# Shaping an antibody against an SH3b domain

An aspartate, the first of two adjacent ones in a loop, marks this site on an SH3b domain-containing protein from Alphaproteobacteria. Every structure and binding outcome here is computed, not measured.

Target: MRRLFATLLAVITLAPQTGHATADGPDAWRVTGVASDDVLNVRVGPGTAYFVIDALPHDARGVQMDICVPTVTRDQYFALGPADQAALNAYTPWCLVEWQGVQRGWVNRRFLTEDMD

Starting antibody Fv: VH: EVQLQESGPSLVKPSQTLSLTCSVTGDSIENARWSWIRKFPGNKLEYMGYIFYDENIYYHPSLKSRISITRDTSKNQYYLQLNSVTTEDTATYYCARGFLSYWGQGTSVTVSS VL: DIVLTQSPATLSVTPGDSVSLSCRASQSVYSSLHWYQQKSHESPRLLIKYASDRHSGIPSRFSGSGSGTDFTLSINSVETEDFGMYFCQQNSRSPRTFGGGTKLEIK

Predicted starting complex, target first:
Amino acid sequence: MRRLFATLLAVITLAPQTGHATADGPDAWRVTGVASDDVLNVRVGPGTAYFVIDALPHDARGVQMDICVPTVTRDQYFALGPADQAALNAYTPWCLVEWQGVQRGWVNRRFLTEDMD
Amino acid sequence: EVQLQESGPSLVKPSQTLSLTCSVTGDSIENARWSWIRKFPGNKLEYMGYIFYDENIYYHPSLKSRISITRDTSKNQYYLQLNSVTTEDTATYYCARGFLSYWGQGTSVTVSS
Amino acid sequence: DIVLTQSPATLSVTPGDSVSLSCRASQSVYSSLHWYQQKSHESPRLLIKYASDRHSGIPSRFSGSGSGTDFTLSINSVETEDFGMYFCQQNSRSPRTFGGGTKLEIK
Repeated sequence: MRRLFATLLAVITLAPQTGHATADGPDAWRVTGVASDDVLNVRVGPGTAYFVIDALPHDARGVQMDICVPTVTRDQYFALGPADQAALNAYTPWCLVEWQGVQRGWVNRRFLTEDMD
Repeated sequence: EVQLQESGPSLVKPSQTLSLTCSVTGDSIENARWSWIRKFPGNKLEYMGYIFYDENIYYHPSLKSRISITRDTSKNQYYLQLNSVTTEDTATYYCARGFLSYWGQGTSVTVSS
Repeated sequence: DIVLTQSPATLSVTPGDSVSLSCRASQSVYSSLHWYQQKSHESPRLLIKYASDRHSGIPSRFSGSGSGTDFTLSINSVETEDFGMYFCQQNSRSPRTFGGGTKLEIK
């Protein structure tokens, strides 16, 4: 059973970044919570105020998440008081995604879940 | 399978609030986009807005000050409220699901004194 | 607002003819352009989404093409059940807008 997606792994290991460079979440994501007669809107920015440029099918798989916002570093998070931590956790994140090897744009994180084989 | 049915008054006086209900059978409203569209005399269509989740709502900018779209998942219904109506709000009102692939039959509303 | 201009306003044809209906956007809507049919005394139904993606259950004689500002709905060999109104609609920018429609009628 191969979990080797060597082309993707090679790119990941090449990018030296500060903070949390390791991927300890799922390797890929899939669209969820979108009816089969609808689509997941892809927008130019993180929010519904940003206009739509593309769509993902309701059953899209193999979605890659590049970054989600809002985000803070671990140090920033632990410097927040409990109420601010709760407020931060209550925001719905928006994520910049790639699909089929192409950067698509921003989607509401609520509609992404782990892509289990 | 999925069926939508609009209900509400067919006649509303100017300055009153138009309130319509869309009753949905055949599927739950929790996981879909629910829209209101209206068709004016002369075959002009206007996309009024939708609700997907409580925090994912769209309203036509010209209606934003007087429109409200809400839902009640326990009744499997969603609602249109349009305040301060005028004769220009006379139209057939449709509820619709998803990418407008399921439509109700439409309900005719006349705004007249 | 993005204005969608549909032409012709009326198209008179004999069953069996092939036709093309035009929708032109006042600015780019990318591929976020959709086509609906509404027959007399019926609710609209979705034909084509995202310019060219035929909706489930729509006959293959319907097809869509275009991107940006110029879009076409084609009906290959019109059938008697195809007569009615056809609308285009964009979801790229607020407000979401419909075209004025093309009436397809029997000659």

Numbering is sequential along each chain. Each mutant is built on and compared with the current lead, initially the starting design.

## Heavy-chain F99L

Q: The starting design has no reliable pose, so heavy-chain F99 in CDR-H3 has no assignable contacts. What does leucine do?

A: Predicted affinity is higher, and this becomes the current lead. L99 grazes target D37 and D38; a smaller, flexible side chain may fit this loop more easily.

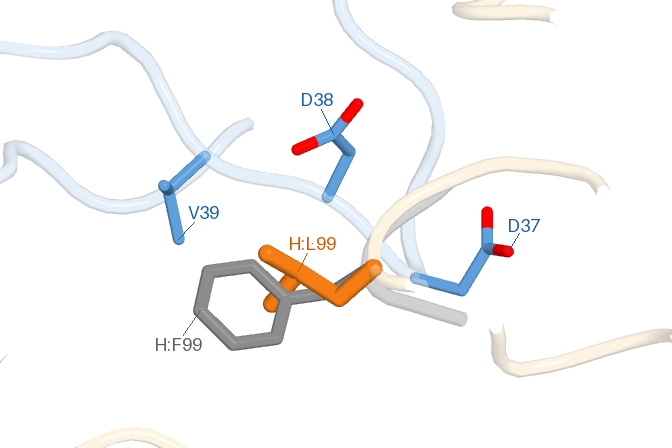
Heavy-chain F99L beside target D37, D38 and V39, with the old side chain gray, the new orange and the target blue. In every panel, a dashed line is a polar contact in that particular model; a bond that most other predictions lack is treated as absent in the text.

## Heavy-chain A32G, light-chain Y30L

Q: Heavy-chain A32 brushes target A35, and light-chain Y30 lies against target F51 and I53. What if both shrink?

A: The mutant is predicted to bind far more weakly and has no dependable pose. Lost aromatic packing or a looser CDR-H1 could be responsible.

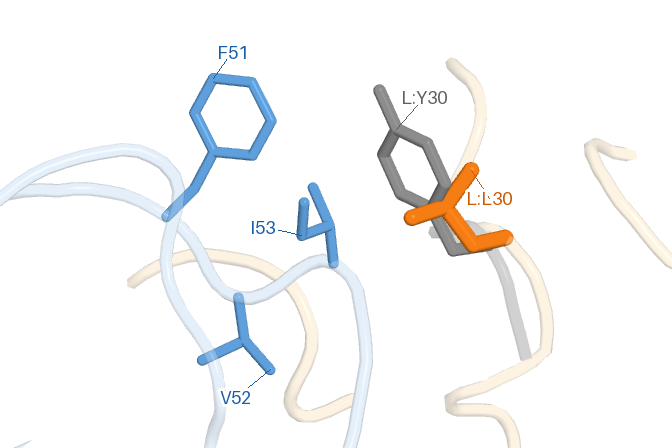
Light-chain Y30L, overlaid on the earlier pose, with target F51, V52 and I53.

## Light-chain Y50I, H55F

Q: In CDR-L2, Y50 rests on target V39 and A55, while H55 makes no lasting contact. How do less polar replacements fare?

A: Predicted affinity is much higher, and both changes stay. I50 keeps those partners and F55 lies against target D37. Heavy-chain L99 reaches target V39, while heavy-chain S101 and light-chain K49 hydrogen-bond to that loop's backbone. The pair probably seats the loop better.

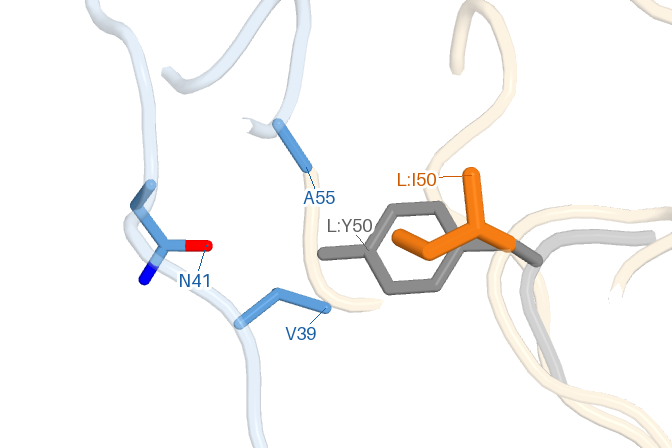
Light-chain Y50I with target V39, N41 and A55.

## Heavy-chain Y53D, L99F, light-chain I50Y

Q: Heavy-chain Y53 hydrogen-bonds to target G33's backbone and contacts R110 and F111. Heavy-chain L99 and light-chain I50 share target V39. What follows from one acid and two restored rings?

A: The predicted effect is strongly negative, with no trustworthy pose. Undoing the leucine is a plausible cause, though not isolated here.

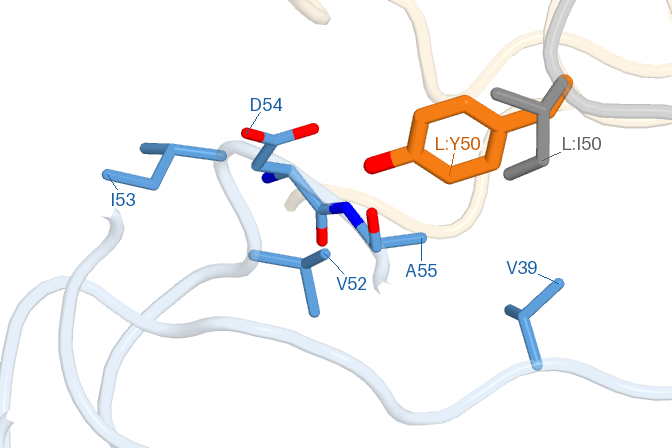
Light-chain I50Y with target V39, V52, I53, D54 and A55.

## Heavy-chain Y53N, N56D, light-chain S32V

Q: Heavy-chain Y53 sits on target R110 and F111, and heavy-chain N56 skims target T48 and F111. Light-chain S32 grazes target V52. What happens when all three change?

A: The mutant is predicted to bind more tightly and becomes the current lead. N53 and D56 make only faint contact, but V32 nestles against target V52 and I53. That hydrophobic packing may outweigh the lost tyrosine contacts.

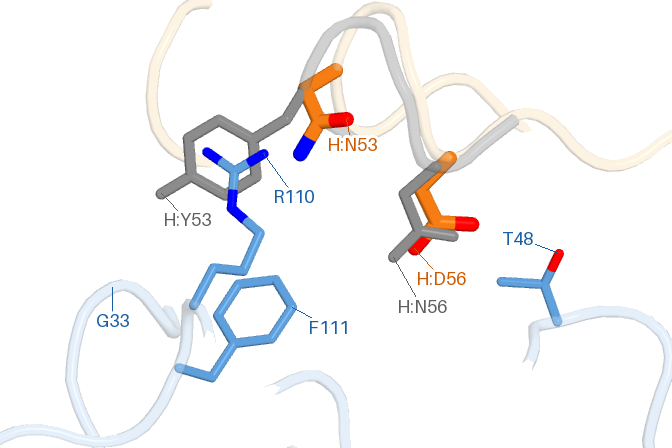
Heavy-chain Y53N and N56D with target G33, T48, R110 and F111.

## Heavy-chain L99Y

Q: L99 makes a backbone hydrogen bond with target D37 and leans on D38 and V39. How does tyrosine compare?

A: It is expected to hurt. Y99 keeps those contacts and adds a hydrogen bond to target N41, so contacts alone do not explain this. As with phenylalanine, the ring may fit poorly.

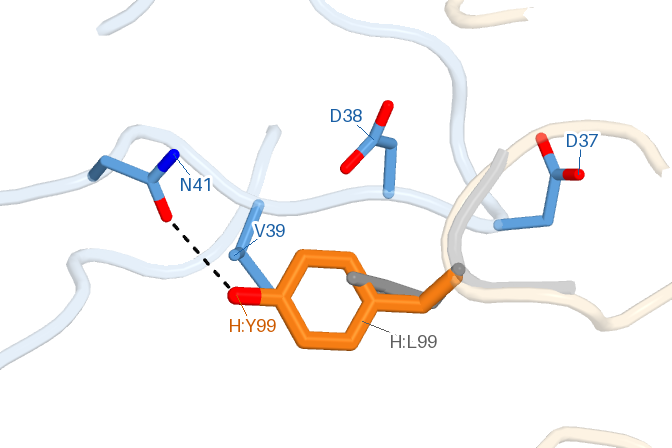
Heavy-chain L99Y with target D37, D38, V39 and N41.

## Heavy-chain N53E, L99G, light-chain Y30L

Q: Heavy-chain N53 grazes target R110, heavy-chain L99 covers target D38 and V39, and light-chain Y30 covers target F51 and I53. What does this combination do?

A: Predicted affinity is far lower, and the pose moves. E53 forms a salt bridge with target R110, but G99 and L30 give up their predecessors' packing, which the new charge pair apparently cannot replace.

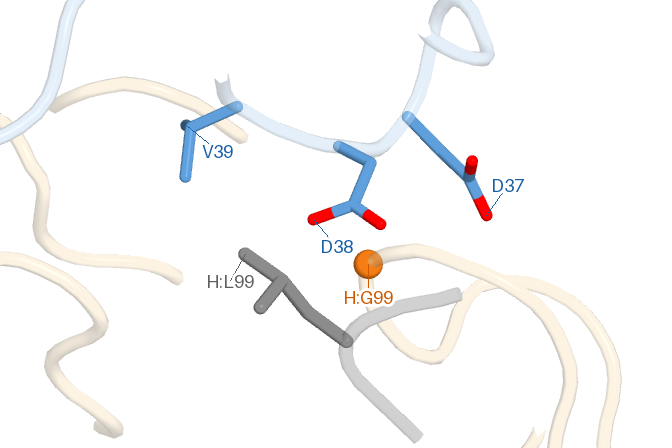
Heavy-chain L99G with target D37, D38 and V39.

## Heavy-chain G98Y

Q: G98 lightly touches target D37 and D38. What does a large side chain do here?

A: The predicted effect is negative. Y98 hydrogen-bonds to target N41, but heavy-chain L99 loses its backbone bond with target D37. Glycine probably lets CDR-H3 approach closely.

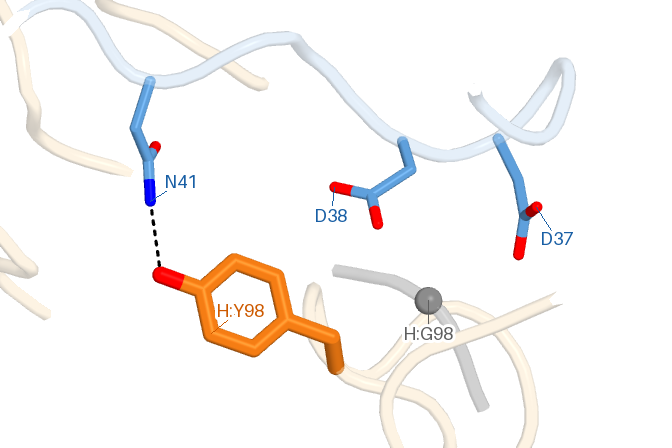
Heavy-chain G98Y with target D37, D38 and N41.

## Heavy-chain S101N, light-chain N91R

Q: Heavy-chain S101 hydrogen-bonds to target D37, and light-chain N91 brushes target V52. How do longer polar residues fare?

A: This mutant is predicted to bind more weakly. N101 still touches D37 but loses the hydrogen bond, while R91 adds no firm contact. Serine's short hydroxyl may suit the aspartate better.

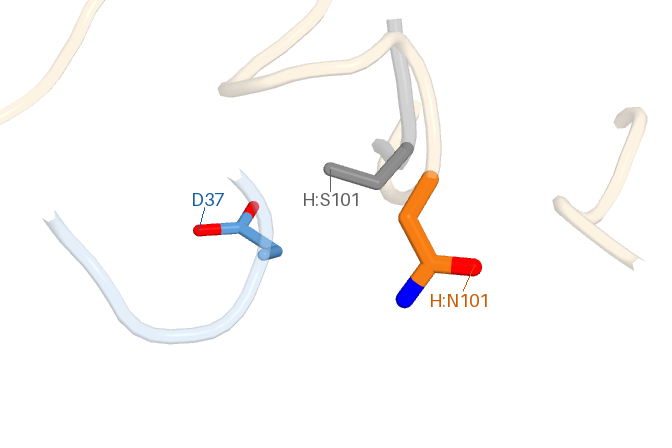
Heavy-chain S101N with target D37.

## Heavy-chain R33K, light-chain N91Y

Q: Heavy-chain R33 forms a salt bridge with target D38; light-chain N91 only skims target V52. What do lysine and tyrosine bring?

A: Together they are expected to hurt. Y91 hydrogen-bonds to target N41, but K33 loses the bridge and heavy-chain E55 loses its bond to target T92. Arginine's longer reach and broad charged tip may matter.

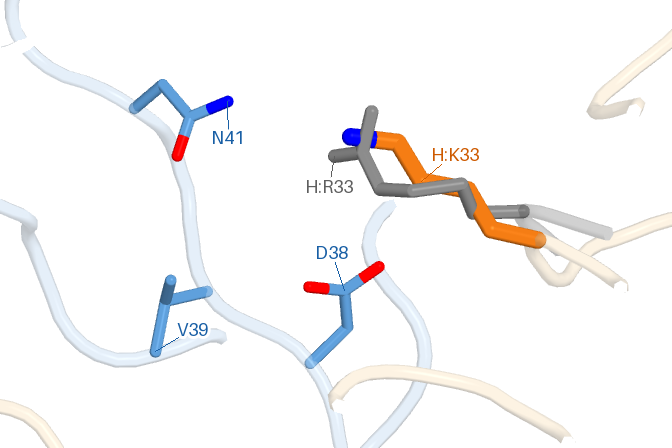
Heavy-chain R33K with target D38, V39 and N41.

## Light-chain S92V

Q: S92 in CDR-L3 hydrogen-bonds to target V52's backbone through both backbone and hydroxyl. What does valine do?

A: Predicted affinity is much lower. Only the backbone bond survives, and light-chain V32 slips off target I53. Losing the hydroxyl and adding a branch may both be costly.

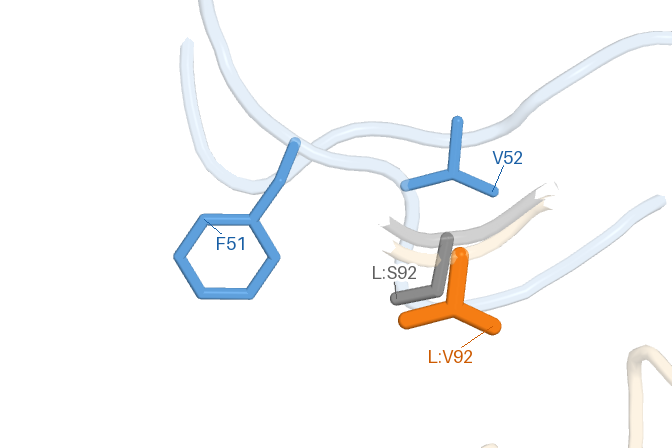
Light-chain S92V with target F51 and V52.

## Light-chain S92I, R96F

Q: S92 is doubly bonded to target V52, and R96 grazes target N41. What if both become hydrophobic?

A: The mutant is predicted to bind far more weakly. I92 contacts target V52 and I53 without either hydrogen bond, and F96 finds no steady partner. Light-chain Y30 and V32 also lose packing, which new polar contacts elsewhere seemingly cannot offset.

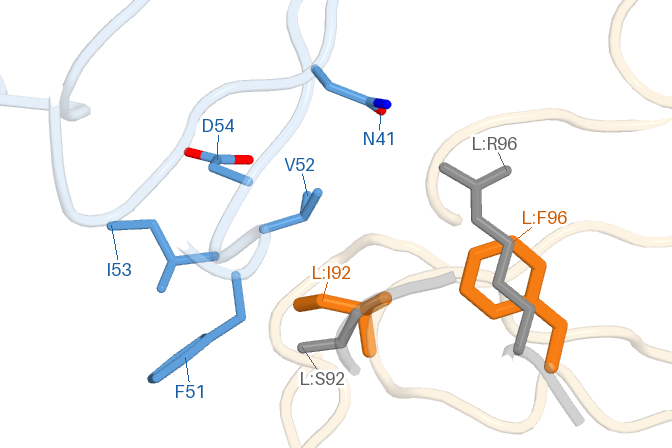
Light-chain S92I and R96F with target N41, F51, V52, I53 and D54.

## Heavy-chain L99I, S101A, light-chain V32S

Q: Heavy-chain L99 covers target D38 and V39, heavy-chain S101 bonds to target D37, and light-chain V32 covers target V52 and I53. How do these modest swaps add up?

A: The predicted effect is negative. I99 misses V39, A101 loses the hydrogen bond, and S32 merely brushes V52. Any of these losses could contribute.

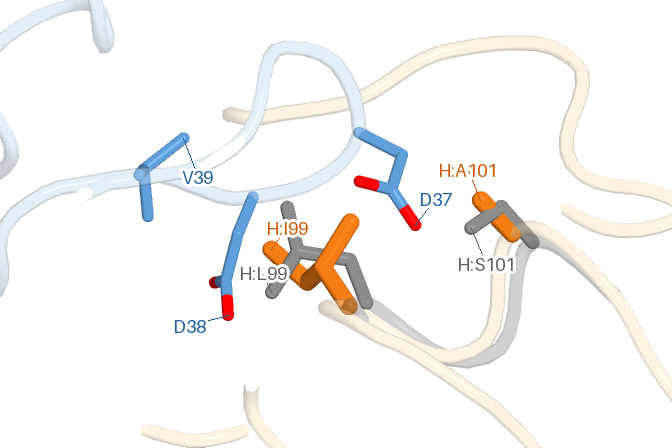
Heavy-chain L99I and S101A with target D37, D38 and V39.

## Heavy-chain Y102K, light-chain N91T, R93K

Q: Heavy-chain Y102 rests on target D37. Light-chain N91 grazes target V52, and light-chain R93 lies against target F51. What comes of changing all three?

A: Predicted affinity is higher, making this the current lead. K102 has no lasting contact, while T91 and K93 keep their predecessors' partners. The contacts do not explain the gain.

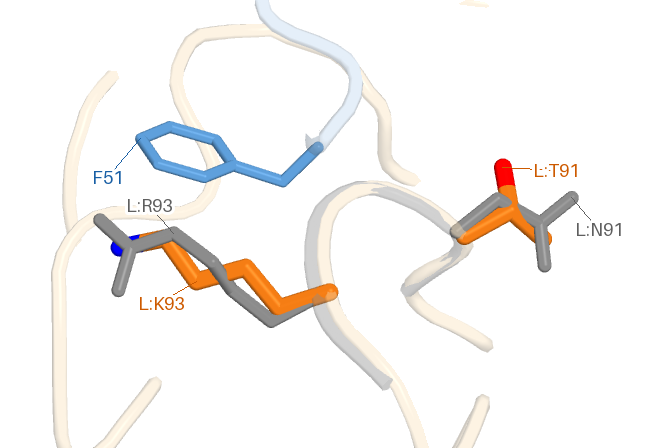
Light-chain R93K and N91T with target F51.

## Light-chain I50M, T91L

Q: I50 sits on target V39 and A55, and T91 skims target V52. How do longer nonpolar side chains fare?

A: They are expected to hurt greatly. M50 trades V39 for target D54, L91 gains nothing, and light-chain R96 ends up near target R43. Lost packing and charge repulsion are plausible causes.

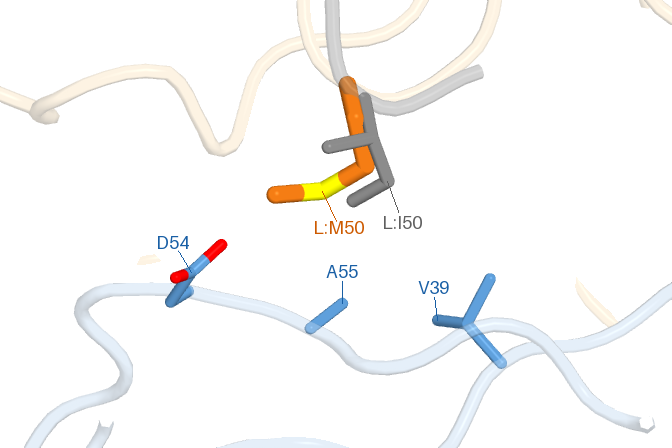
Light-chain I50M with target V39, D54 and A55.

## Heavy-chain L99I, light-chain S92T

Q: Heavy-chain L99 engages target D37, D38 and V39, and light-chain S92 bonds twice to target V52. What do their close relatives do?

A: Predicted affinity is lower, although all those contacts persist. Both replacements branch next to the backbone, which might strain the fit.

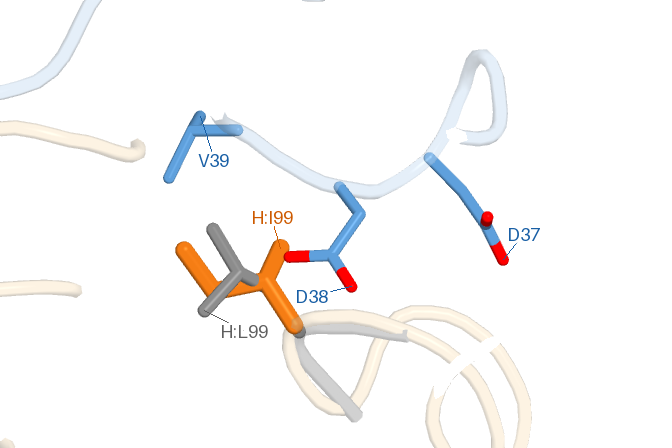
Heavy-chain L99I with target D37, D38 and V39.

## The resulting design

The best design carries heavy-chain Y53N, N56D, F99L and Y102K, with light-chain S32V, Y50I, H55F, N91T and R93K. It has a confidently modelled interface and is predicted to bind far more tightly than the start.

Final sequences: VH: EVQLQESGPSLVKPSQTLSLTCSVTGDSIENARWSWIRKFPGNKLEYMGYIFNDEDIYYHPSLKSRISITRDTSKNQYYLQLNSVTTEDTATYYCARGLLSKWGQGTSVTVSS VL: DIVLTQSPATLSVTPGDSVSLSCRASQSVYSVLHWYQQKSHESPRLLIKIASDRFSGIPSRFSGSGSGTDFTLSINSVETEDFGMYFCQQTSKSPRTFGGGTKLEIK

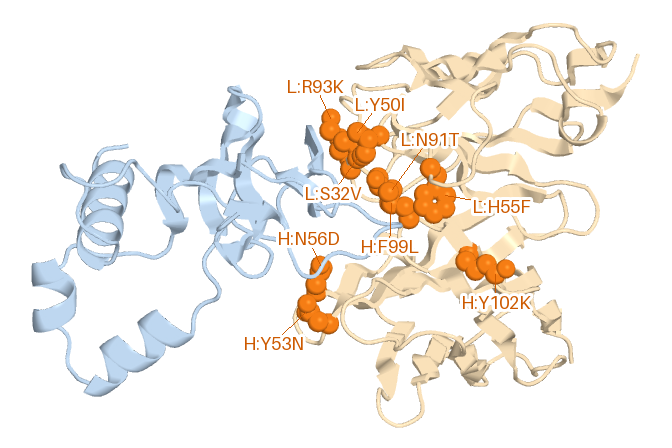
The final complex, target pale blue and binder pale orange, with side chains that differ from the start as orange spheres.

## What this target wants

At the target's D37–V39 loop, the predictions favor heavy-chain arginines at 33 and 97 to pair with the aspartates, glycine at 98, leucine at 99 and a hydroxyl at 101. Light-chain I50 and F55 add nonpolar packing.

Along target F51–I53, they favor an aromatic ring at light-chain 30, a small hydrophobic residue at 32 and serine at 92 to bond with the backbone. Heavy-chain F52 covers target F111, and heavy-chain E55 engages target T92 and R110.

The predictions argue against rings at heavy-chain 98 or 99 and branched residues at light-chain 92. Extra hydrogen bonds to target N41 never accompany a predicted gain, so preserving the existing backbone bonds and close packing looks the better course.